# Editing an antibody Fv against a DUF3489 domain-containing protein

The target is a DUF3489 domain-containing protein from Sphingomonadaceae.

Target sequence: MDDIQQTTESVSEAPAPARPSKAAAVIKLLSRNRGATLADIMEATHWQAHSARAFLSGVRKKRELLKEARRTGETSYRLAN

Starting Fv, with the heavy chain (HC) and light chain (LC) each numbered sequentially: VH: QVQLQESGPGLVKPSETLSLTCTVSGFSVEFFFGHWVRQAPGKGLEWLGVIDKNGKTQYNTPFTSRLTISVDTSKNQFSLKLSSVTAADTAVYYCAREGDDAFDHWGQGTLVTVSS VL: EIVLTQSPDFQSVTPKEKVTITCRASQSVDEYLHWYQQKPDQSPKLLIKHINELESGIPSRFSGSGSGTDFTLTINSLEAEDAATYYCQQTRGSPLTFGQGTKLEIK

The two are predicted to dock like this:
């Protein structure tokens, strides 16, 4: 399920720095006052729409996720608190 | 990796219809709002209008009677038609993507000259 | 319609100096205020969205500030490549509008 977060490591002669997870990037977007639309999540993660929706479904099971409309009519999702 | 590119005739006669297409790659038009913006030589940026994936549009007030924006999701394109053009419509025309409320990707722009 | 008025219209600046450009909105635009850079014969490029969020790849010498109706773009140590026209834009409400532009030249 969800491989929503990925840490990438290089096995080259010089060690590569650890990379931040895509899941953490999405949580940061959802924590903004304006929240995030599905498109915002897809752009930040390069996930397909289905993966972004699955991530949101998973977050919603554990935390309260509010829905709001942007000027454009798009649904924006934001973490309560 | 998202790219937008305008195409269409660069010369249009007065009273005819200016027609441009924005071809998008690297991201689906289903997930952003497509905008048209123009810039007359030596002047500032003027917003023309926007279209969503469902074909719903909003146009800037001076253009409501002459402007049609359309989208073809199967070709990943959106287009502009501006009817009854005059010399005042001579400008560089840009297409742009609205992501996270800002225009984060722009086409290269194409000059359209309205002249006899 | 929300009118954005930039100041100044034109500024000639010595390299390495600090530059400020202001944008004043005719009514509150909340956080929906963005800044673009346009070099001659090029498309506009997004520098800063939502007042102060620097876009990826934009040098840290660019910053934005303000709230409500009064906004500022700052270039902390001007470089020659920063010669361009700068536009603010609001996306709070339709029609979307741009400021009239501020042209920066290097002395």
């Amino acid at each position: 399920m969800d491989d929503i977060q990925q840490t990438t490591e290089s096995v080259s002669e010089a060690p590569a720095p650890a990379r931040p997870s895509k899941a953490a990037a999405v949580i940061k977007l959802l924590s903004r006052n304006r929240g995030a639309t599905l498109a915002d999540i897809m752009e930040a993660t390069h996930w397909q729409a289905h993966s972004a929706r699955a991530f949101l479904s998973g977050v919603r099971k554990k935390r309260e996720l509010l829905k709001e409309a942007r000027r454009t009519g798009e649904t924006s999702y934001r973490l309560a608190n | 990796q998202v790219q937008l590119q305008e195409s269409g005739p660069g010369l249009v006669k007065p009273s005819e219809t200016l027609s441009l297409t924005c071809t998008v790659s690297g991201f689906s038009v289903e997930f952003f709002f497509g905008h048209w913006v123009r810039q007359a030589p030596g002047k500032g940026l003027e917003w023309l209008g926007v279209i969503d994936k469902n074909g719903k549009t909003q146009y800037n007030t001076p253009f409501t009677s002459r402007l049609t924006i359309s989208v073809d999701t199967s070709k990943n394109q959106f287009s502009l038609k501006l009817s009854s053009v005059t010399a005042a419509d001579t400008a560089v025309y840009y297409c742009a993507r609205e992501g996270d409320d800002a225009f984060d990707h722009w086409g290269q722009g194409t000059l359209v000259t309205v002249s006899s | 319609e929300i009118v954005l008025t930039q100041s100044p219209d034109f500024q000639s600046v010595t390299p390495k100096e600090k530059v400020t450009i202001t944008c004043r909105a005719s009514q509150s635009v909340d956080e929906y205020l963005h800044w673009y850079q346009q070099k001659p014969d090029q498309s506009p490029k997004l520098l800063i969205k939502h007042i102060n969020e620097l876009e990826s790849g934009i040098p840290s010498r660019f910053s934005g500030s303000g709230s409500g109706t009064d906004f500022t773009l700052t270039i902390n140590s001007l470089e020659a490549e920063d010669a361009a026209t700068y536009y603010c834009q609001q996306t709070r409400g339709s029609p979307l509008t741009f400021g009239q532009g501020t042209k920066l030249e290097i002395k």

Every structure and binding outcome here is a prediction, with no measured affinity behind it.

## 1. HC H105S

What happens when HC H105S puts a small serine at the end of CDR-H3? Predicted binding is essentially unchanged. The histidine only grazes target E43, and the serine makes no lasting contact, which suggests that this position contributes little. Elsewhere, LC E31 stops resting against target R34. The starting design remains the running best.

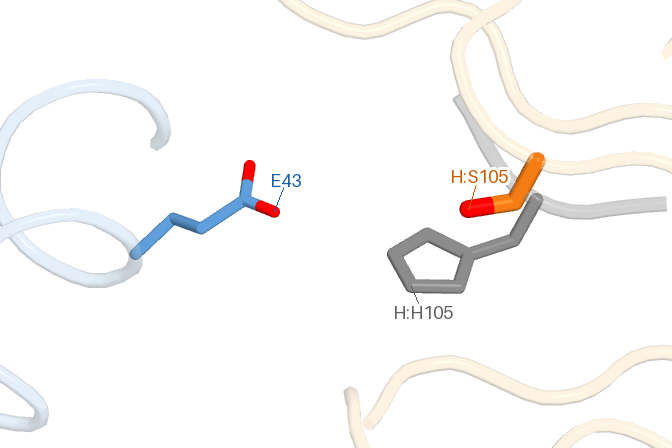
HC H105S beside target E43, with the old side chain in gray, the new one in orange and the target in blue. Only one of the repeated predictions is pictured each time, with dashes for its possible hydrogen bonds; the description keeps to bonds found in a majority of the models.

## 2. LC E31Y

How does an aromatic ring fare in place of an acid in CDR-L1, as LC E31Y? The calculation strongly disfavors it. The glutamate lies against target R34, whereas the mutant cannot be placed reliably on the target. Tyrosine can stack with arginine, but this spot may prefer a slimmer, negatively charged side chain.

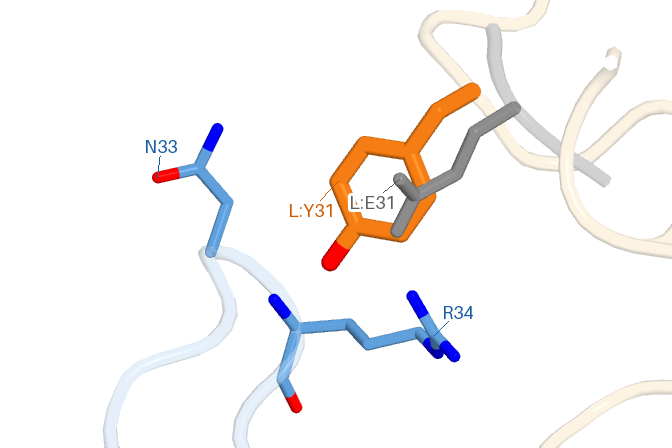
LC E31Y with target N33 and R34.

## 3. HC F33D

And the opposite kind of exchange, ring to acid, with HC F33D in CDR-H1? Predicted binding is reduced. The phenylalanine leans on target T72 and E74. With aspartate the modelled complex is too uncertain to read, though a negative charge brought close to target E74 is a plausible cause.

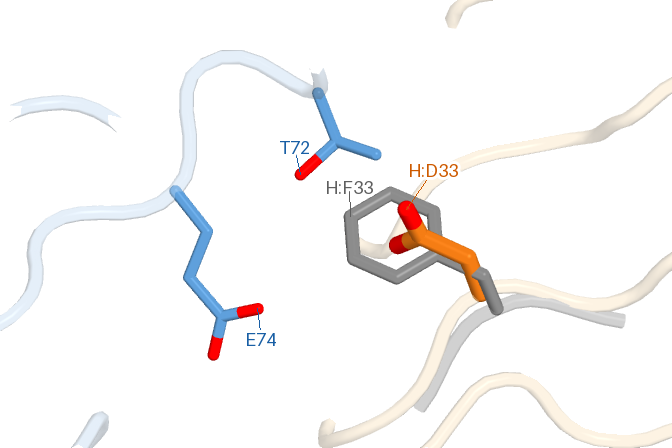
HC F33D with target T72 and E74.

## 4. LC L96E

What does an acid do in CDR-L3, introduced by LC L96E? This mutant is heavily disfavored by the calculation. The leucine sits against target R71, so you might expect glutamate to form a salt bridge there, yet no dependable binding arrangement emerges. Arginine has a hydrocarbon stem as well as a charged tip, and nonpolar contact may be what this position supplies.

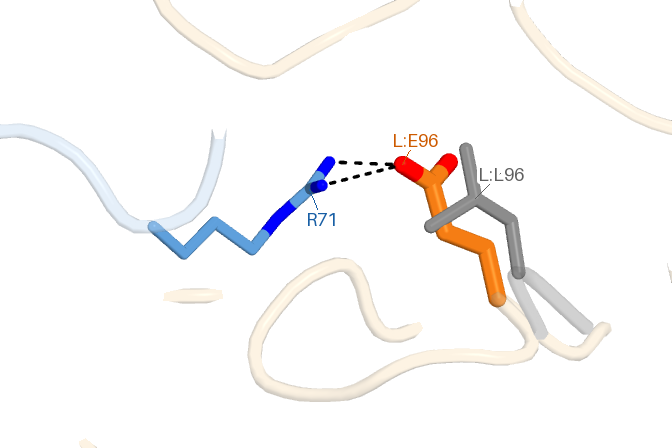
LC L96E with target R71.

## 5. LC S94R

Suppose the same loop takes a positive charge, through LC S94R: what then? Predicted binding is sharply reduced. The serine just brushes target R71, and the mutant has no well-defined position on the target. A long cationic side chain could crowd or repel target R71, so even a marginal contact can limit what fits.

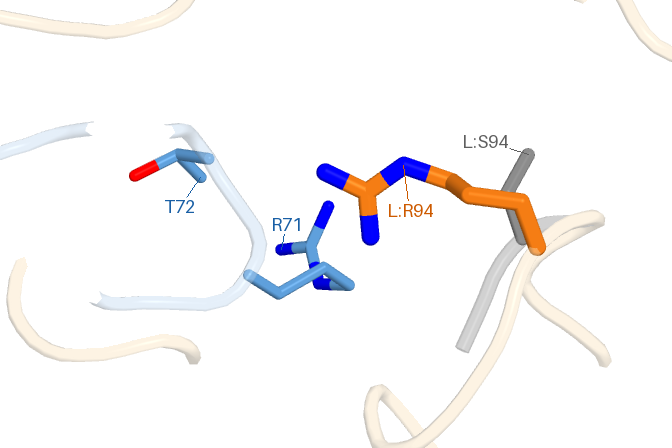
LC S94R overlaid on the earlier design's pose, with target R71 and T72.

## 6. HC D100L

How is a nonpolar side chain received in CDR-H3, with HC D100L? It is strongly disfavored by the calculation. The aspartate forms salt bridges with target R32, R34 and R70. It also touches target D40 and makes a backbone hydrogen bond to it, despite their like charges. The leucine mutant yields no trustworthy placement, probably because it leaves the arginine cluster without its central countercharge.

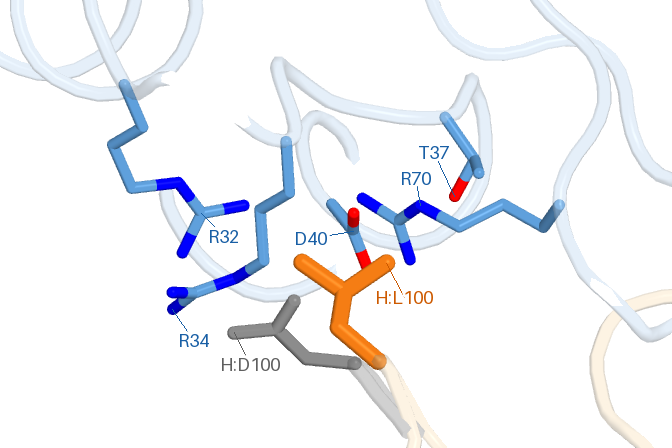
HC D100L overlaid on the earlier design's pose, with target R32, R34, T37, D40 and R70.

## 7. LC R92L

What if leucine replaces a basic residue in CDR-L3, as LC R92L? Predicted binding is improved, and this mutant becomes the running best. Old and new side chains both merely skim target R71, so direct contact does not explain the gain. Removing a positive charge near that arginine may help.

The surroundings also adjust. LC Y32 settles against target R71, and HC F27 against target A39. Meanwhile HC D100 loses its backbone hydrogen bond to target D40, and close packing lapses between HC D101 and target R70 and between LC E31 and target R34.

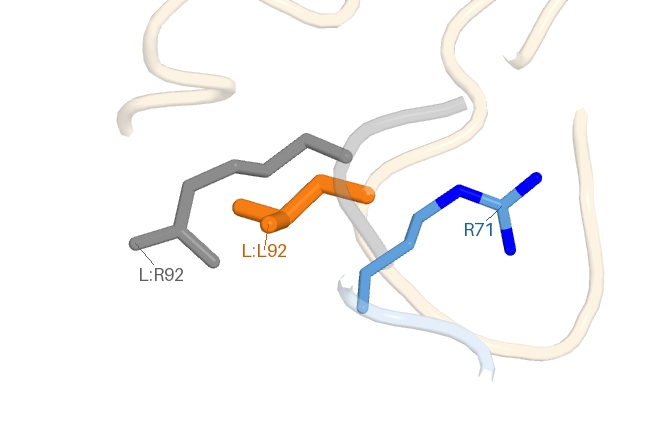
LC R92L with target R71.

## 8. LC Y32E

With LC L92 carried forward, what comes of LC Y32E in CDR-L1? Predicted binding is greatly reduced. In the running best the tyrosine lies against target R71, while the glutamate mutant finds no reliable fit. As at LC 96, an acid fails to replace a packing partner of this arginine, which suggests that shape and surface matter here alongside charge.

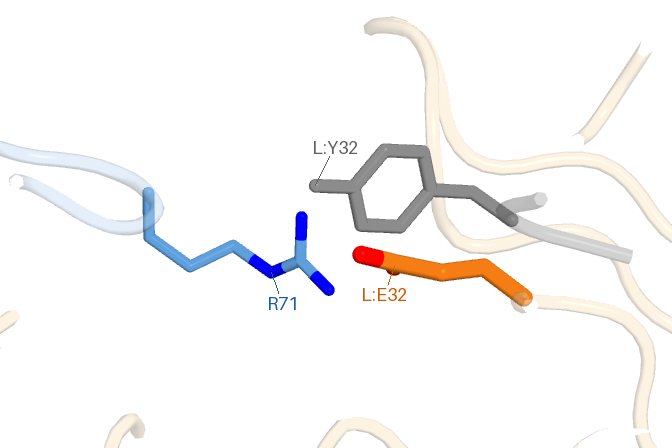
LC Y32E with target R71.

## 9. LC T91Q

What about lengthening a polar side chain in CDR-L3, with LC T91Q? The calculation disfavors it by a wide margin. The threonine is joined to target R71 by a backbone hydrogen bond, and the mutant's placement is too doubtful to assign contacts. Backbone bonds depend on local geometry, and the compact, branched threonine may support a loop shape that glutamine disturbs.

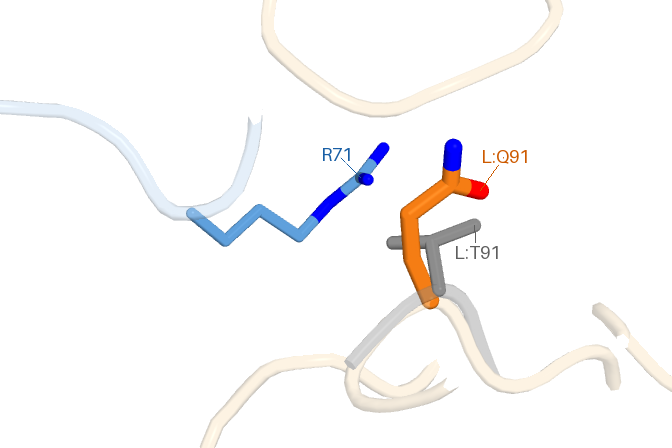
LC T91Q overlaid on the earlier design's pose, with target R71.

## 10. HC D100A

Back in CDR-H3, what follows when HC D100A trims the side chain to a methyl group? Predicted binding is reduced. The salt bridges to target R32, R34 and R70 disappear, and alanine only grazes target D40.

The binder shifts on the target. LC E31 gains a salt bridge to target R34, while LC Y32 meets that arginine and hydrogen-bonds to target R70. HC F27 leaves target A39 and M42, and HC F31 leaves target A49. The new light-chain contacts apparently cannot repay these losses.

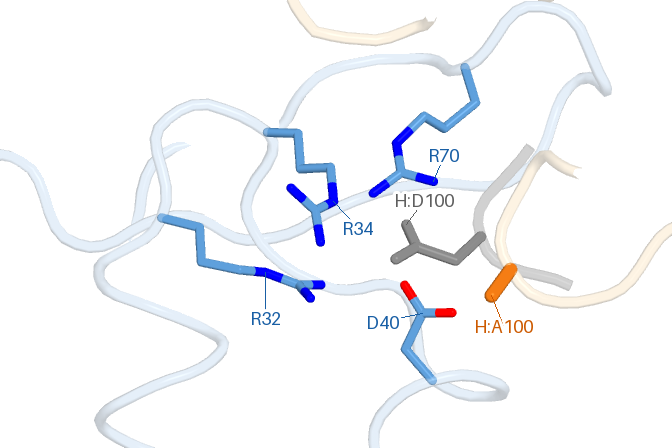
HC D100A with target R32, R34, D40 and R70.

## 11. HC F32R

How does an arginine fare in CDR-H1, as HC F32R? The edit is favored by the calculation and joins LC R92L in the running best. The phenylalanine has no persistent contact with the target. The arginine rests on target A39 and forms salt bridges with target D40 and E43, all helical residues. This patch is acidic, which likely explains why a positive charge suits it.

Elsewhere, HC D101 regains its packing with target R70, and LC E31 both touches and ion-pairs with target R34. The contacts of HC F27 with target A39 and M42, and of HC F31 with target A49, are given up.

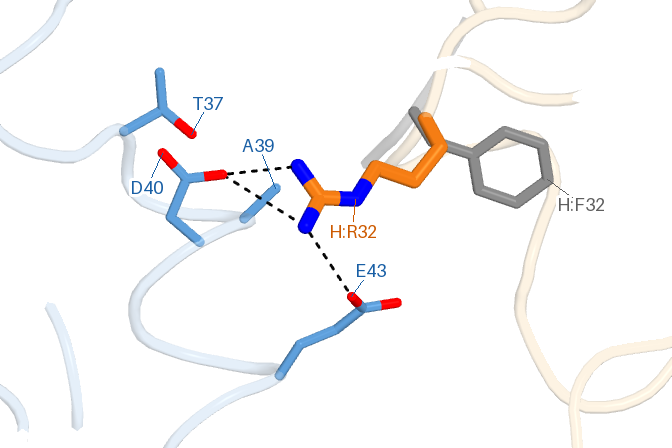
HC F32R with target T37, A39, D40 and E43.

## 12. HC D100R

What does arginine do in CDR-H3, where HC D100R reverses a charge? Predicted binding is severely reduced. The new side chain reaches target E43 for a salt bridge but forfeits those with target R32, R34 and R70. Although LC Y32 picks up target R34, packing is lost between HC F31 and target M42, HC R32 and target A39, and HC D101 and target R70. Leucine, alanine and arginine all fall short here, pointing to a need for the negative charge.

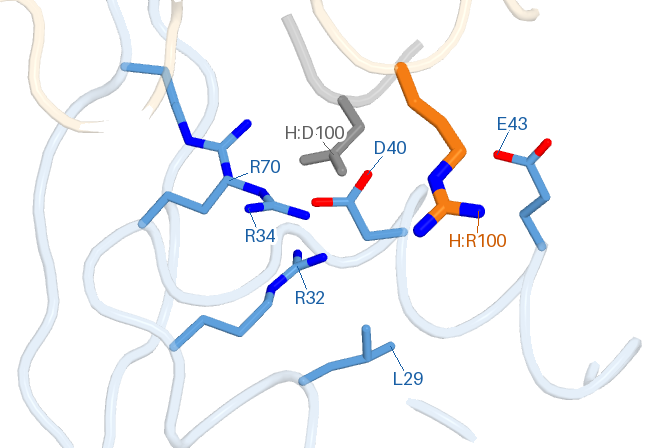
HC D100R with target L29, R32, R34, D40, E43 and R70.

## 13. HC R32K

How does lysine compare with arginine in CDR-H1, through HC R32K? It is disfavored by the calculation, so arginine stays. Lysine keeps the contact with target A39 and the salt bridge to target D40, but misses target E43. Arginine's broad guanidinium group can probably span these acids in a way that lysine's amine cannot.

HC F31 also comes away from target M42, and HC D101 loses its packing with target R70. In return, LC Y32 gains contact with target R34 and a hydrogen bond to target R70, and HC D104 no longer sits near the like-charged target E43, but these changes seem insufficient.

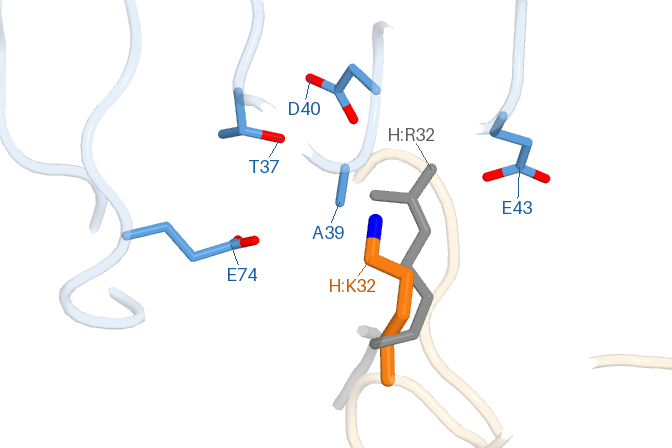
HC R32K with target T37, A39, D40, E43 and E74.

## 14. HC D101L

What is the effect of HC D101L, another exchange of acid for leucine in CDR-H3? Predicted binding is greatly improved, making this the running best. The aspartate both lies against target R70 and forms a salt bridge with it, whereas leucine keeps only the packing.

The contacts alone do not explain so large a gain. Perhaps, with HC D100 already pairing with target R70, a neighboring acid costs more to strip of water than it returns, while leucine covers the arginine without that penalty.

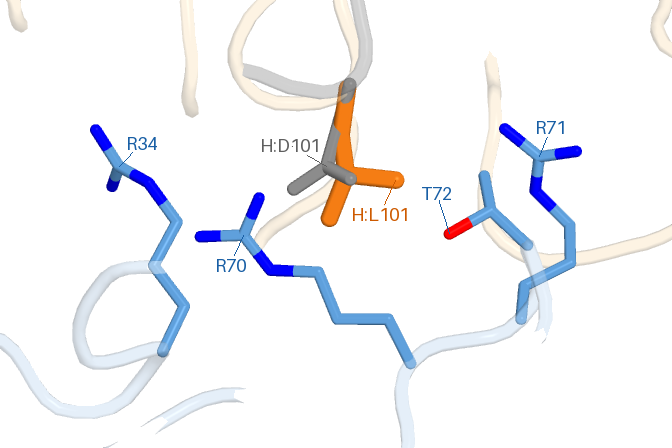
HC D101L with target R34, R70, R71 and T72.

## 15. HC F33A

What happens when HC F33A removes a ring from CDR-H1 without adding a charge? Predicted binding is about the same, and the running best keeps its phenylalanine. Alanine gives up the contacts with target T72 and E74 and makes no stable replacement. The ring therefore seems dispensable, and the penalty for HC F33D more likely comes from the aspartate itself.

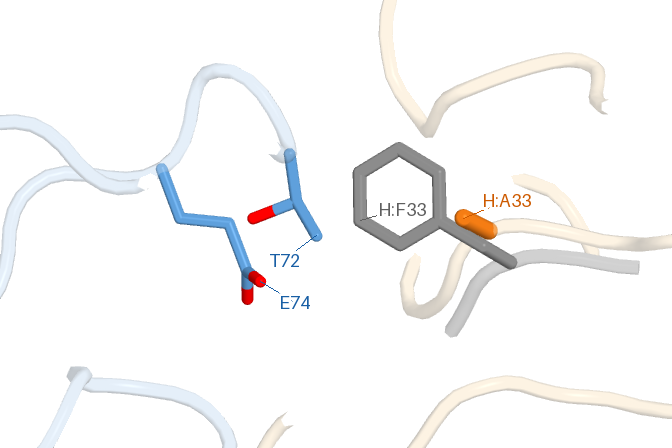
HC F33A with target T72 and E74.

## What this target wants from a binder

The best design overall combines HC F32R/D101L with LC R92L. Its predicted binding is greatly improved over the start, and its interface is modelled with confidence.

Final sequences: VH: QVQLQESGPGLVKPSETLSLTCTVSGFSVEFRFGHWVRQAPGKGLEWLGVIDKNGKTQYNTPFTSRLTISVDTSKNQFSLKLSSVTAADTAVYYCAREGDLAFDHWGQGTLVTVSS VL: EIVLTQSPDFQSVTPKEKVTITCRASQSVDEYLHWYQQKPDQSPKLLIKHINELESGIPSRFSGSGSGTDFTLTINSLEAEDAATYYCQQTLGSPLTFGQGTKLEIK

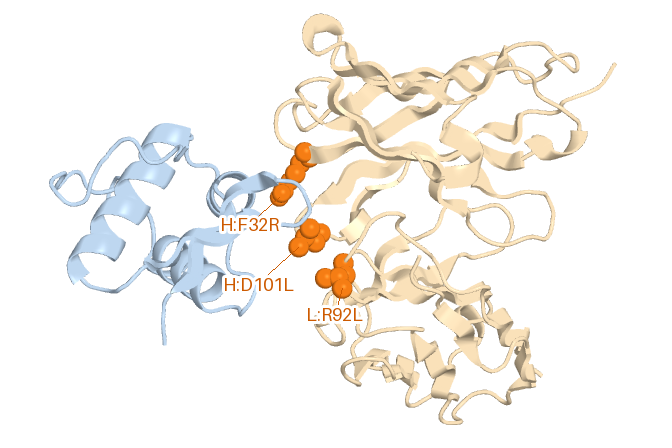
The whole final complex, with the target in pale blue, the binder in pale orange and the side chains that differ from the start as orange spheres.

At the basic cluster of target R32, R34 and R70, the predictions favor aspartate at HC 100 with a nonpolar leucine beside it at HC 101. Glutamate is preferred to tyrosine at LC 31, where it joins LC H50 and E53 around target R34.

Around target R71, which already pairs with HC E98, they favor uncharged neighbors: tyrosine at LC 32, threonine at LC 91, a small serine at LC 94, and leucines at LC 92 and 96.

At the acidic helix, they favor arginine over lysine or phenylalanine at HC 32, where it reaches target D40 and E43. Nearby, HC R97 also pairs with target E43, and HC F31 covers target M42. HC 33 and HC 105 tolerate small neutral replacements.

The calculation argues against removing the charge at HC 100, placing an acid at HC 33, lengthening LC 91, adding arginine beside target R71, or trading that residue's packing partners for glutamate.